Side-chain swaps in a minibinder designed against bacterial ClpS

This site on ClpS, the bacterial ATP-dependent Clp protease adapter protein, mixes oily and charged chemistry. Its loops present phenylalanine, proline and leucine next to acidic side chains, so a binder must cover nonpolar surface without stranding carboxylates away from water or a polar partner. All structures and binding outcomes here are computed predictions, not measurements.

Target sequence: MAVSKTADGVQTESRADERVEHPRLWRVLLHNDDFTTQEFVVRVLESVFNMPHAEAFAVMMHVHQAGVGMAGMFTRDVAETKVKATQQLAEQHEFPLLVTLEPDPEGARA

Starting binder, 70 residues: QGGPPFMYDWLLERGMSEEEIEELAEELKEALREAFENGEPIRSAYRQFFSDEEIDEFFEEFHEYYEENQ

Backbone model:
């Protein structure tokens, strides 16, 4: 991880002095594809996102049915770690599972 | 379709028609399921349709897509 300090994120909140404001959360999204098996998606949700099996299965089914689903919300650094871990696991097993990251627009607004 | 079908787009870029891709996708899905059920490397399913070089290229491009979309 020889990346710039921006990749390290946690320190780059310099001056974000709405001090009492909580850090913005980021959504980690899994995308459905025709080739990643449902069991592998469940394995990712259980192992990377620490879901109990029943929850992992429900999220997997939502991803399958809706085309995309949220695996979780985290601070930016944690979300980036989850994306990278998912990417590495999928590459290791040669599945084309797409995982992406997007900021949560304050969560509560929805 | 909720997310980009990256493999579908990759196959289009390589000159396959949508009809050819649909046929390939059906066969590949079956091969992937069989490899998984038999405990075989998933690559063995891809090899029924692609060279090792094509498989490596696909996953290299997929990896680059990940980096661009962080």
């Amino acid at each position: 991880m020889a990346v710039s300090k921006t990749a390290d994120g946690v320190q780059t909140e310099s001056r974000a002095d709405e001090r009492v404001e909580h850090p913005r959360l980021w959504r980690v999204l899994l995308h459905n594809d025709d080739f990643t098996t449902q069991e592998f998606v469940v394995r990712v949700l259980e192992s990377v996102f620490n879901m109990p099996h029943a929850e992992a299965f429900a999220v997997m089914m939502h991803v399958h049915q809706a085309g995309v689903g949220m695996a979780g919300m985290f601070t930016r650094d944690v979300a980036e770690t989850k994306v990278k871990a998912t990417q590495q696991l999928a590459e290791q097993h040669e599945f084309p599972l797409l995982v992406t990251l997007e900021p949560d627009p304050e969560g509560a607004r929805a | 379709q909720g997310g980009p079908p990256f493999m579908y787009d990759w196959l289009l870029e390589r000159g396959m028609s949508e009809e050819e891709i649909e046929e390939l996708a059906e066969e590949l899905k079956e091969a992937l399921r069989e490899a998984f059920e038999n405990g075989e490397p998933i690559r063995s399913a891809y090899r029924q349709f692609f060279s090792d070089e094509e498989i490596d290229e696909f996953f290299e491009e997929f990896h680059e897509y990940y980096e661009e979309n962080q």

In the starting design, binder Met7, Ala25, Leu28 and Leu32 gather around target Phe35. Helix 3 of the binder meets target Glu94 and Phe95, while helix 4 lays aromatic rings along the target from Glu94 to Val99. Every swap is in the binder, and each variant is built from the best design so far and compared with it. Swaps carry forward only where stated.

Introduced into the starting design, p.Ile42Glu and p.Phe62Trp produce a loss in predicted binding. Binder Ile42 originally rests on target Phe95, and binder Phe62 on target Pro96 and Leu97. The variant cannot be placed reliably, so its contacts are unknown. A charge beside a nonpolar ring or an oversized indole could each be responsible.

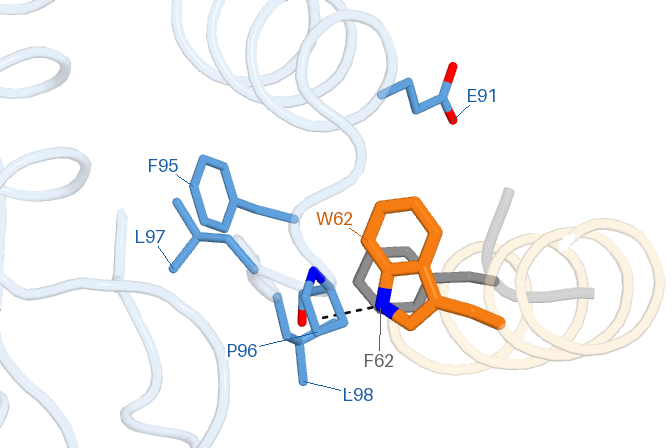
The p.Phe62Trp swap, with the old side chain gray, the new one orange, and target residues including Pro96 and Leu97 blue. Dashes in these pictures mark polar contacts in a single prediction; the text goes by what most predictions agree on, which may be fewer bonds.

Predicted binding under p.Gly3Asn and p.Arg43His is severely impaired. Binder Gly3 has no stable contact, whereas binder Arg43 forms a salt bridge with target Glu94. Histidine is shorter and mostly uncharged, so losing that bridge is a plausible cause, although the swaps are paired and no dependable pose emerges.

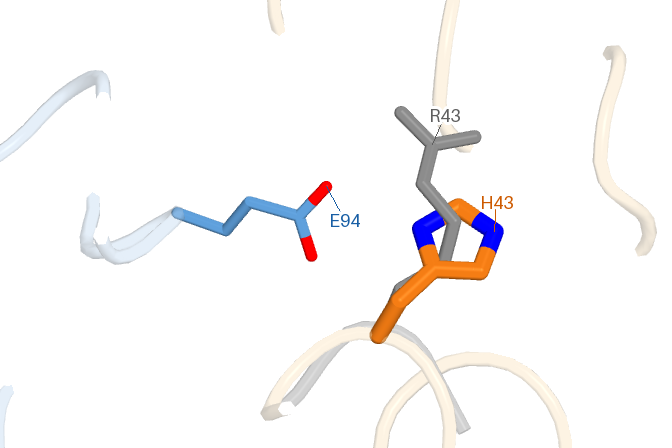
The p.Arg43His swap beside target Glu94.

With p.His63Arg and p.Tyr66Arg, predicted binding improves greatly over the starting design. Binder position 63 gives up its hydrogen bond to target Glu91 and now only grazes it. Position 66 loses hydrogen bonds to the target backbone at Leu97 and Val99, but its arginine still lies along target Gln87 and Leu98 and adds a salt bridge to Glu91. Positive charge probably suits this acidic surface. Both swaps carry forward.

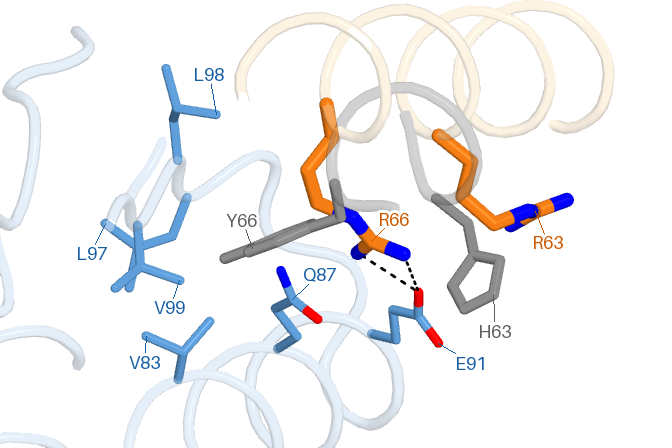
The p.His63Arg and p.Tyr66Arg swaps near target Gln87, Glu91 and Leu98.

Introduced into the best design so far, p.Leu28Ala produces a gain in predicted binding. The smaller helix 2 side chain still touches target Phe35, while binder Ala25 shifts from that ring to target Asp34. Less bulk may let the helix settle more comfortably against the loop. The swap is kept.

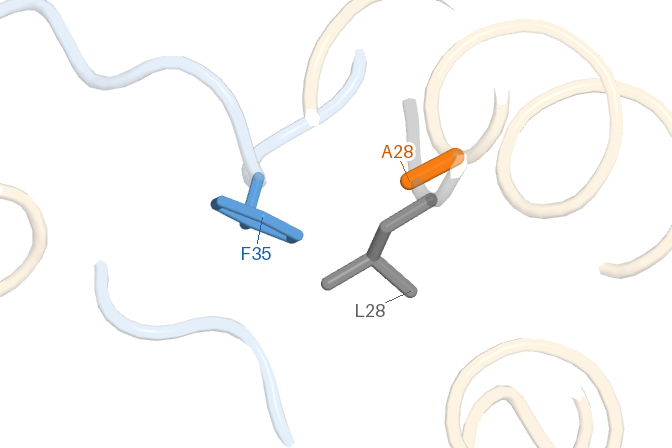
The p.Leu28Ala swap beside target Phe35.

Modelled binding under p.Arg33Thr and p.Ile42Trp is greatly impaired, and the binder's placement becomes uncertain. Beforehand, binder Arg33 only skims target Thr37 and Glu39, while binder Ile42 sits against target Phe95. Crowding by tryptophan at that closer contact is the likelier explanation.

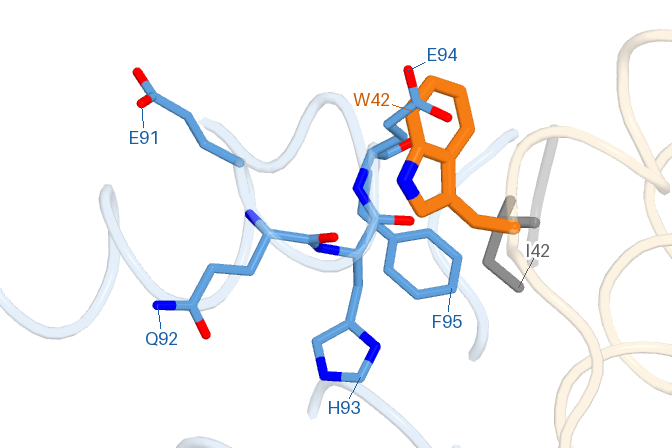
The p.Ile42Trp swap, laid onto the earlier design's pose, near target His93, Glu94 and Phe95.

With p.Ser51Thr and p.Glu61Asp, computed binding improves over the best design so far. Neither the loop position 51 nor the helix 4 position 61 holds a steady target contact before or after, and binder Pro4 loses its packing against target Asn32 and Asp33. The contacts do not explain the gain. Both swaps carry forward.

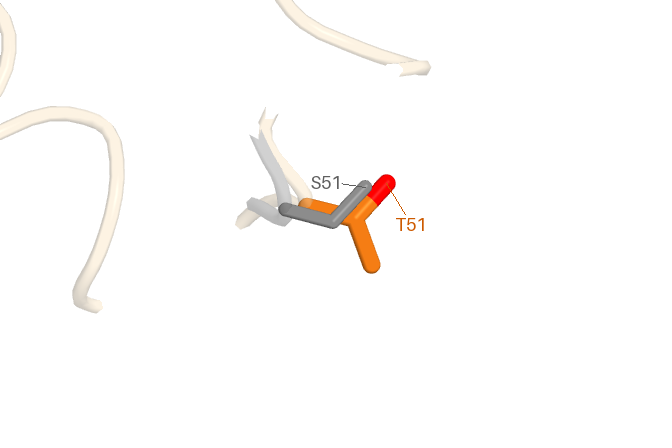
The p.Ser51Thr swap, with no target residue close enough to draw.

Together, p.Pro4Leu and p.Tyr46Phe produce a large loss in predicted binding. Binder Tyr46, in helix 3, contacts target Phe35 and Glu94 and hydrogen-bonds to the latter's backbone. Phenylalanine lacks the hydroxyl and keeps only the Phe35 contact. Binder Leu4 newly engages target Asp34 and Phe35, and the pose changes, so either swap could contribute.

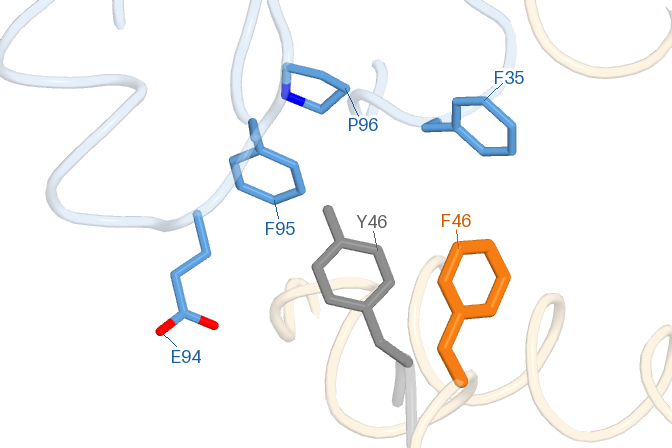
The p.Tyr46Phe swap among target Phe35, Glu94, Phe95 and Pro96.

Predicted binding under p.Tyr46Phe and p.Arg66Trp is strongly impaired. Binder position 46 again loses its hold on target Glu94. Tryptophan keeps arginine's contacts with target Gln87 and Leu98 and adds Val83 and Val99, but removes a positive charge. The wider packing apparently cannot make up for the missing hydroxyl, the missing charge, or both.

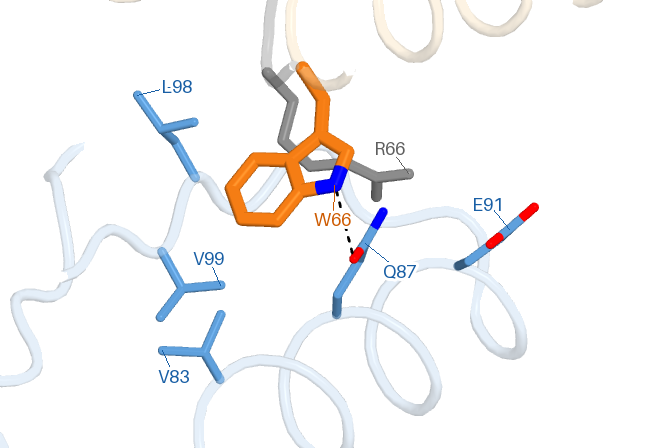
The p.Arg66Trp swap near target Val83, Gln87, Leu98 and Val99.

With p.Gly2Ser and p.Leu32Met, expected binding deteriorates sharply. Binder position 2 stays peripheral, and methionine meets target Phe35 as leucine does. Binder Tyr46 and Phe50 lose contact with that ring, however, and binder Met7 leaves target Asp34. A longer, flexible chain may fit less well than branched leucine, though these shifts do not establish a cause.

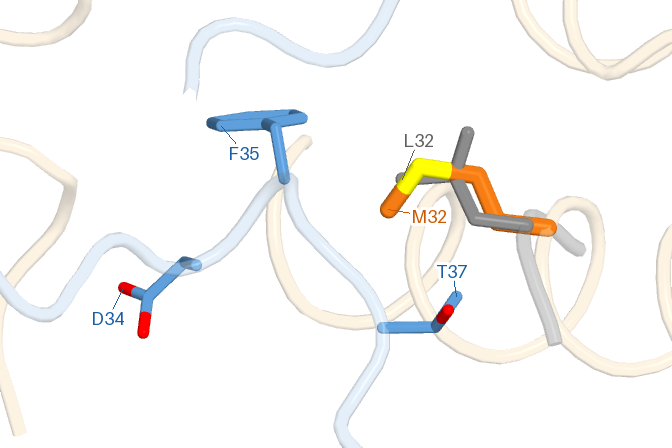
The p.Leu32Met swap near target Asp34, Phe35 and Thr37.

Introduced alone, p.Phe58Ile produces essentially no net change in predicted binding. The helix 4 phenylalanine touches target Phe35 and Pro96, whereas isoleucine makes no lasting contact. The contacts that binder Met7, Tyr46 and Phe50 lose in the previous variant disappear here too, which suggests that they are dispensable and explain that earlier loss poorly.

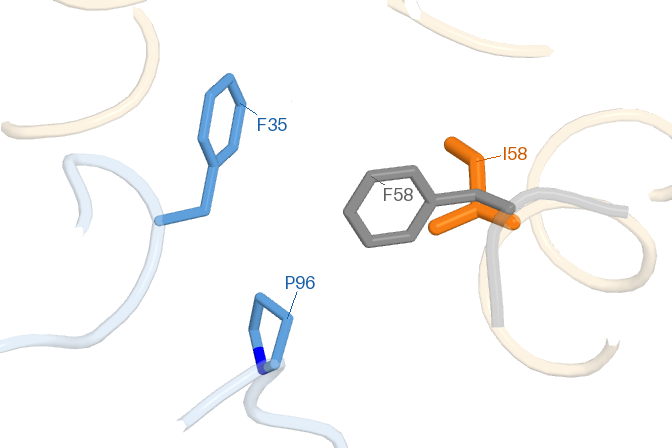
The p.Phe58Ile swap beside target Phe35 and Pro96.

Computed binding under p.Phe59Tyr and p.Asn69Ser is severely impaired. Binder Phe59 lies across target Glu94, Phe95 and Pro96. Tyrosine hydrogen-bonds to the Glu94 backbone but leaves the other two, and binder Tyr46 stops packing against that glutamate. Binder position 69 loses only a glancing touch on target Thr100, so a hydroxyl disturbing a snug nonpolar fit is the likelier cause.

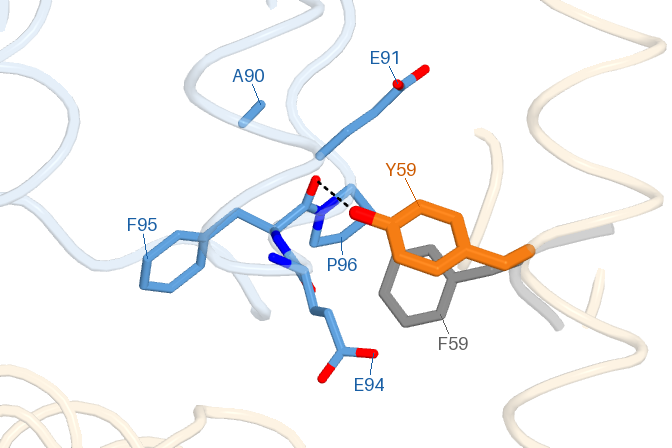
The p.Phe59Tyr swap near target Glu94, Phe95 and Pro96.

With p.Tyr46His and p.Arg66His, predicted binding deteriorates greatly versus the best design so far. Binder His46 keeps the backbone hydrogen bond to target Glu94 but no longer packs against it or target Phe35. Binder His66 retains its neighbours and adds a hydrogen bond to target Gln87. Hydrogen bonds alone seem a poor substitute for tyrosine's larger ring or arginine's charge.

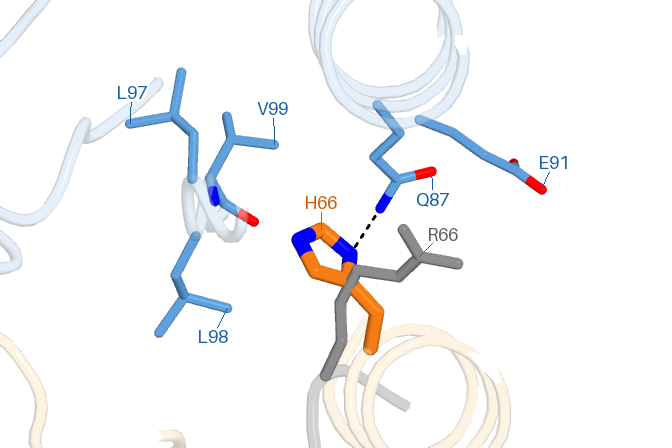
The p.Arg66His swap near target Gln87, Glu91 and Leu98.

Placed in the best design so far, p.Lys29Arg produces no appreciable change in modelled binding. Both side chains are positive and only brush target Asp34 from helix 2, so the local chemistry hardly differs.

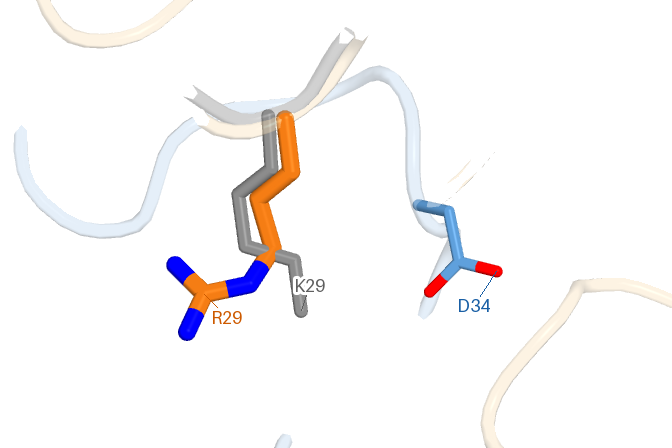
The p.Lys29Arg swap beside target Asp34.

Predicted binding under p.Gln70Ile is roughly preserved. The binder's last residue lightly touches target Gln87 and Leu101, and isoleucine also grazes target Thr100. It probably buries too little surface for its hydrophobicity to matter.

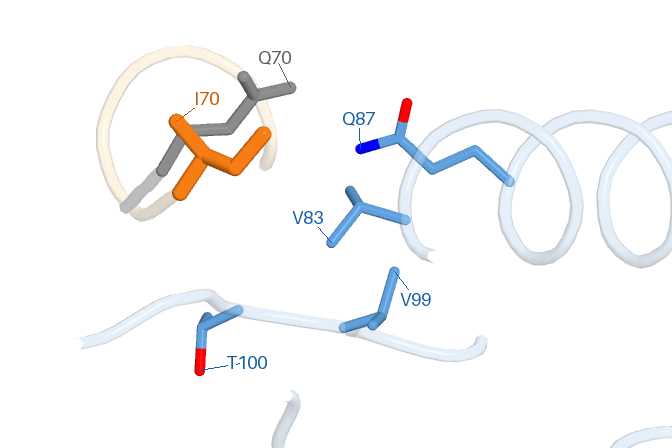
The p.Gln70Ile swap near target Gln87, Val99 and Thr100.

With p.Leu32Ser and p.Tyr65Met, computed binding deteriorates steeply. Small, polar serine scarcely reaches target Phe35, which leucine covers, and methionine abandons tyrosine's contact with target Leu98. Nonpolar packing thins in two separate places, and either could account for the drop.

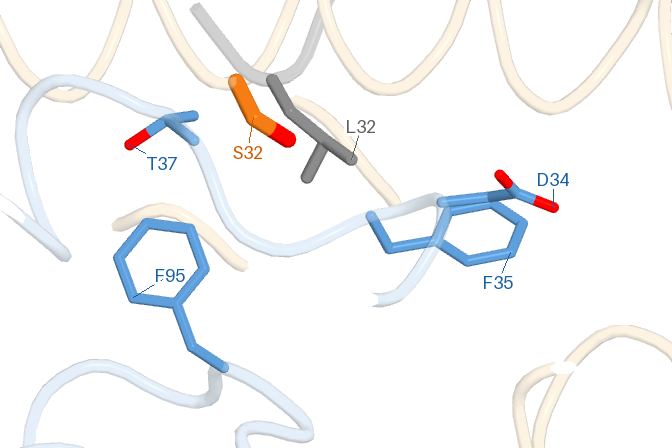
The p.Leu32Ser swap near target Phe35, Thr37 and Phe95.

In combination, p.Tyr46Arg and p.Phe62Met produce a large loss in predicted binding. Binder Arg46 hydrogen-bonds to the target backbone at Phe35 and Glu94 but lacks tyrosine's packing. At binder position 62, methionine keeps target Pro96 and loses Leu98. Flexible chains may cover these surfaces less effectively than flat rings.

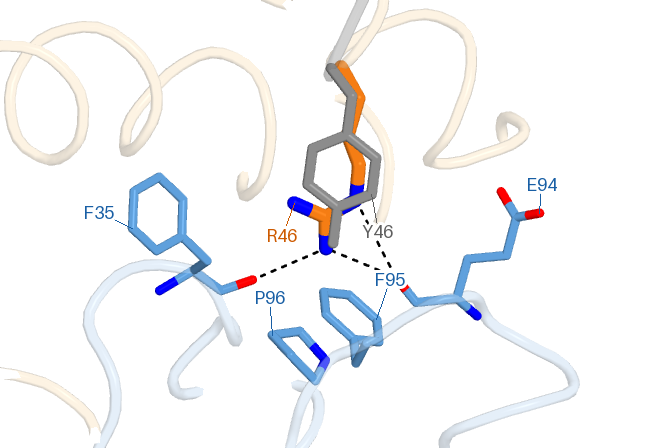
The p.Tyr46Arg swap among target Phe35, Glu94, Phe95 and Pro96.

Expected binding under p.Arg33His is about the same. Arginine skims target Thr37 and Glu39 from helix 2, and histidine only Thr37. A charge so loosely engaged appears to contribute little, which fits the earlier suspicion of p.Ile42Trp.

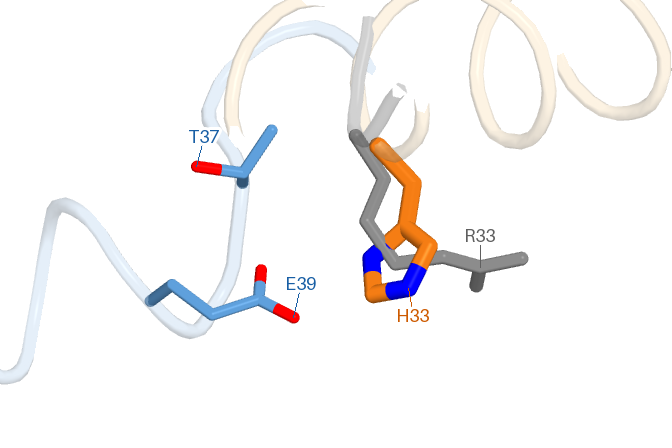
The p.Arg33His swap beside target Thr37 and Glu39.

With p.Gln1Met and p.Gly2His, predicted binding holds steady versus the best design so far. Of the faint contacts with target Ala66, Gly67 and Val68, only that with Ala66 remains. The binder's amino terminus seems to bear little of the interface.

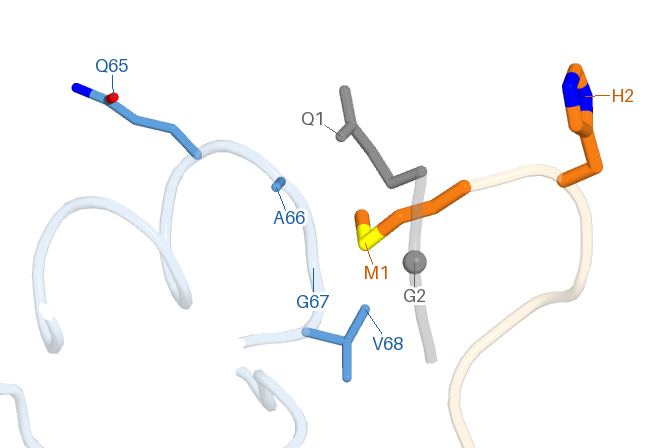
The p.Gln1Met and p.Gly2His swaps near target Ala66, Gly67 and Val68.

The best design overall carries p.Leu28Ala, p.Ser51Thr, p.Glu61Asp, p.His63Arg and p.Tyr66Arg. Its predicted binding is far better than that of the start, and its interface is modelled with confidence.

Final sequence: QGGPPFMYDWLLERGMSEEEIEELAEEAKEALREAFENGEPIRSAYRQFFTDEEIDEFFEDFREYREENQ

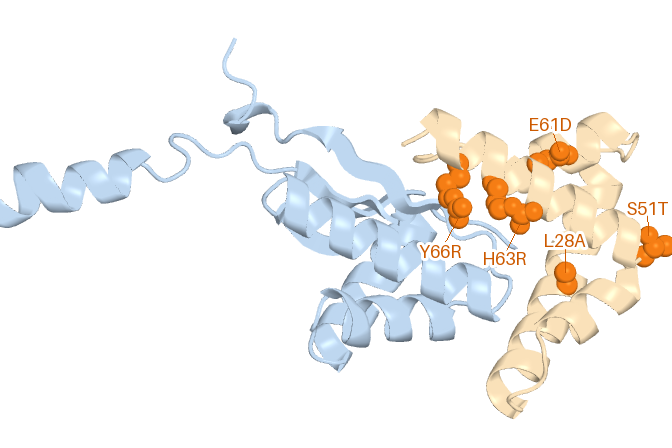
The final complex, with the target pale blue, the binder pale orange, and side chains that differ from the start as orange spheres.

The predictions favor a closely fitted nonpolar surface around target Phe35, Phe95, Pro96 and Leu98. In the binder, this means a small alanine at 28, branched side chains at Leu32 and Ile42, and rings at Phe59, Phe62 and Tyr65. Binder Tyr46 appears valuable for combining packing with a backbone hydrogen bond to target Glu94, which none of its replacements achieves. The predictions also favor arginine at binder position 43, paired with target Glu94, and at binder positions 63 and 66, near target Glu91. Apart from position 28, these preferences are inferred from paired swaps. Binder Phe36 also packs broadly against the target but is untested.

The predictions argue against charge or extra bulk at binder position 42, a hydroxyl at 59, methionine or serine at 32, and replacing Arg43, Tyr46 or Arg66, even where a swap offers new contacts. Binder positions 29, 33, 58 and 70 tolerate the single swaps tried, with no predicted gain in binding.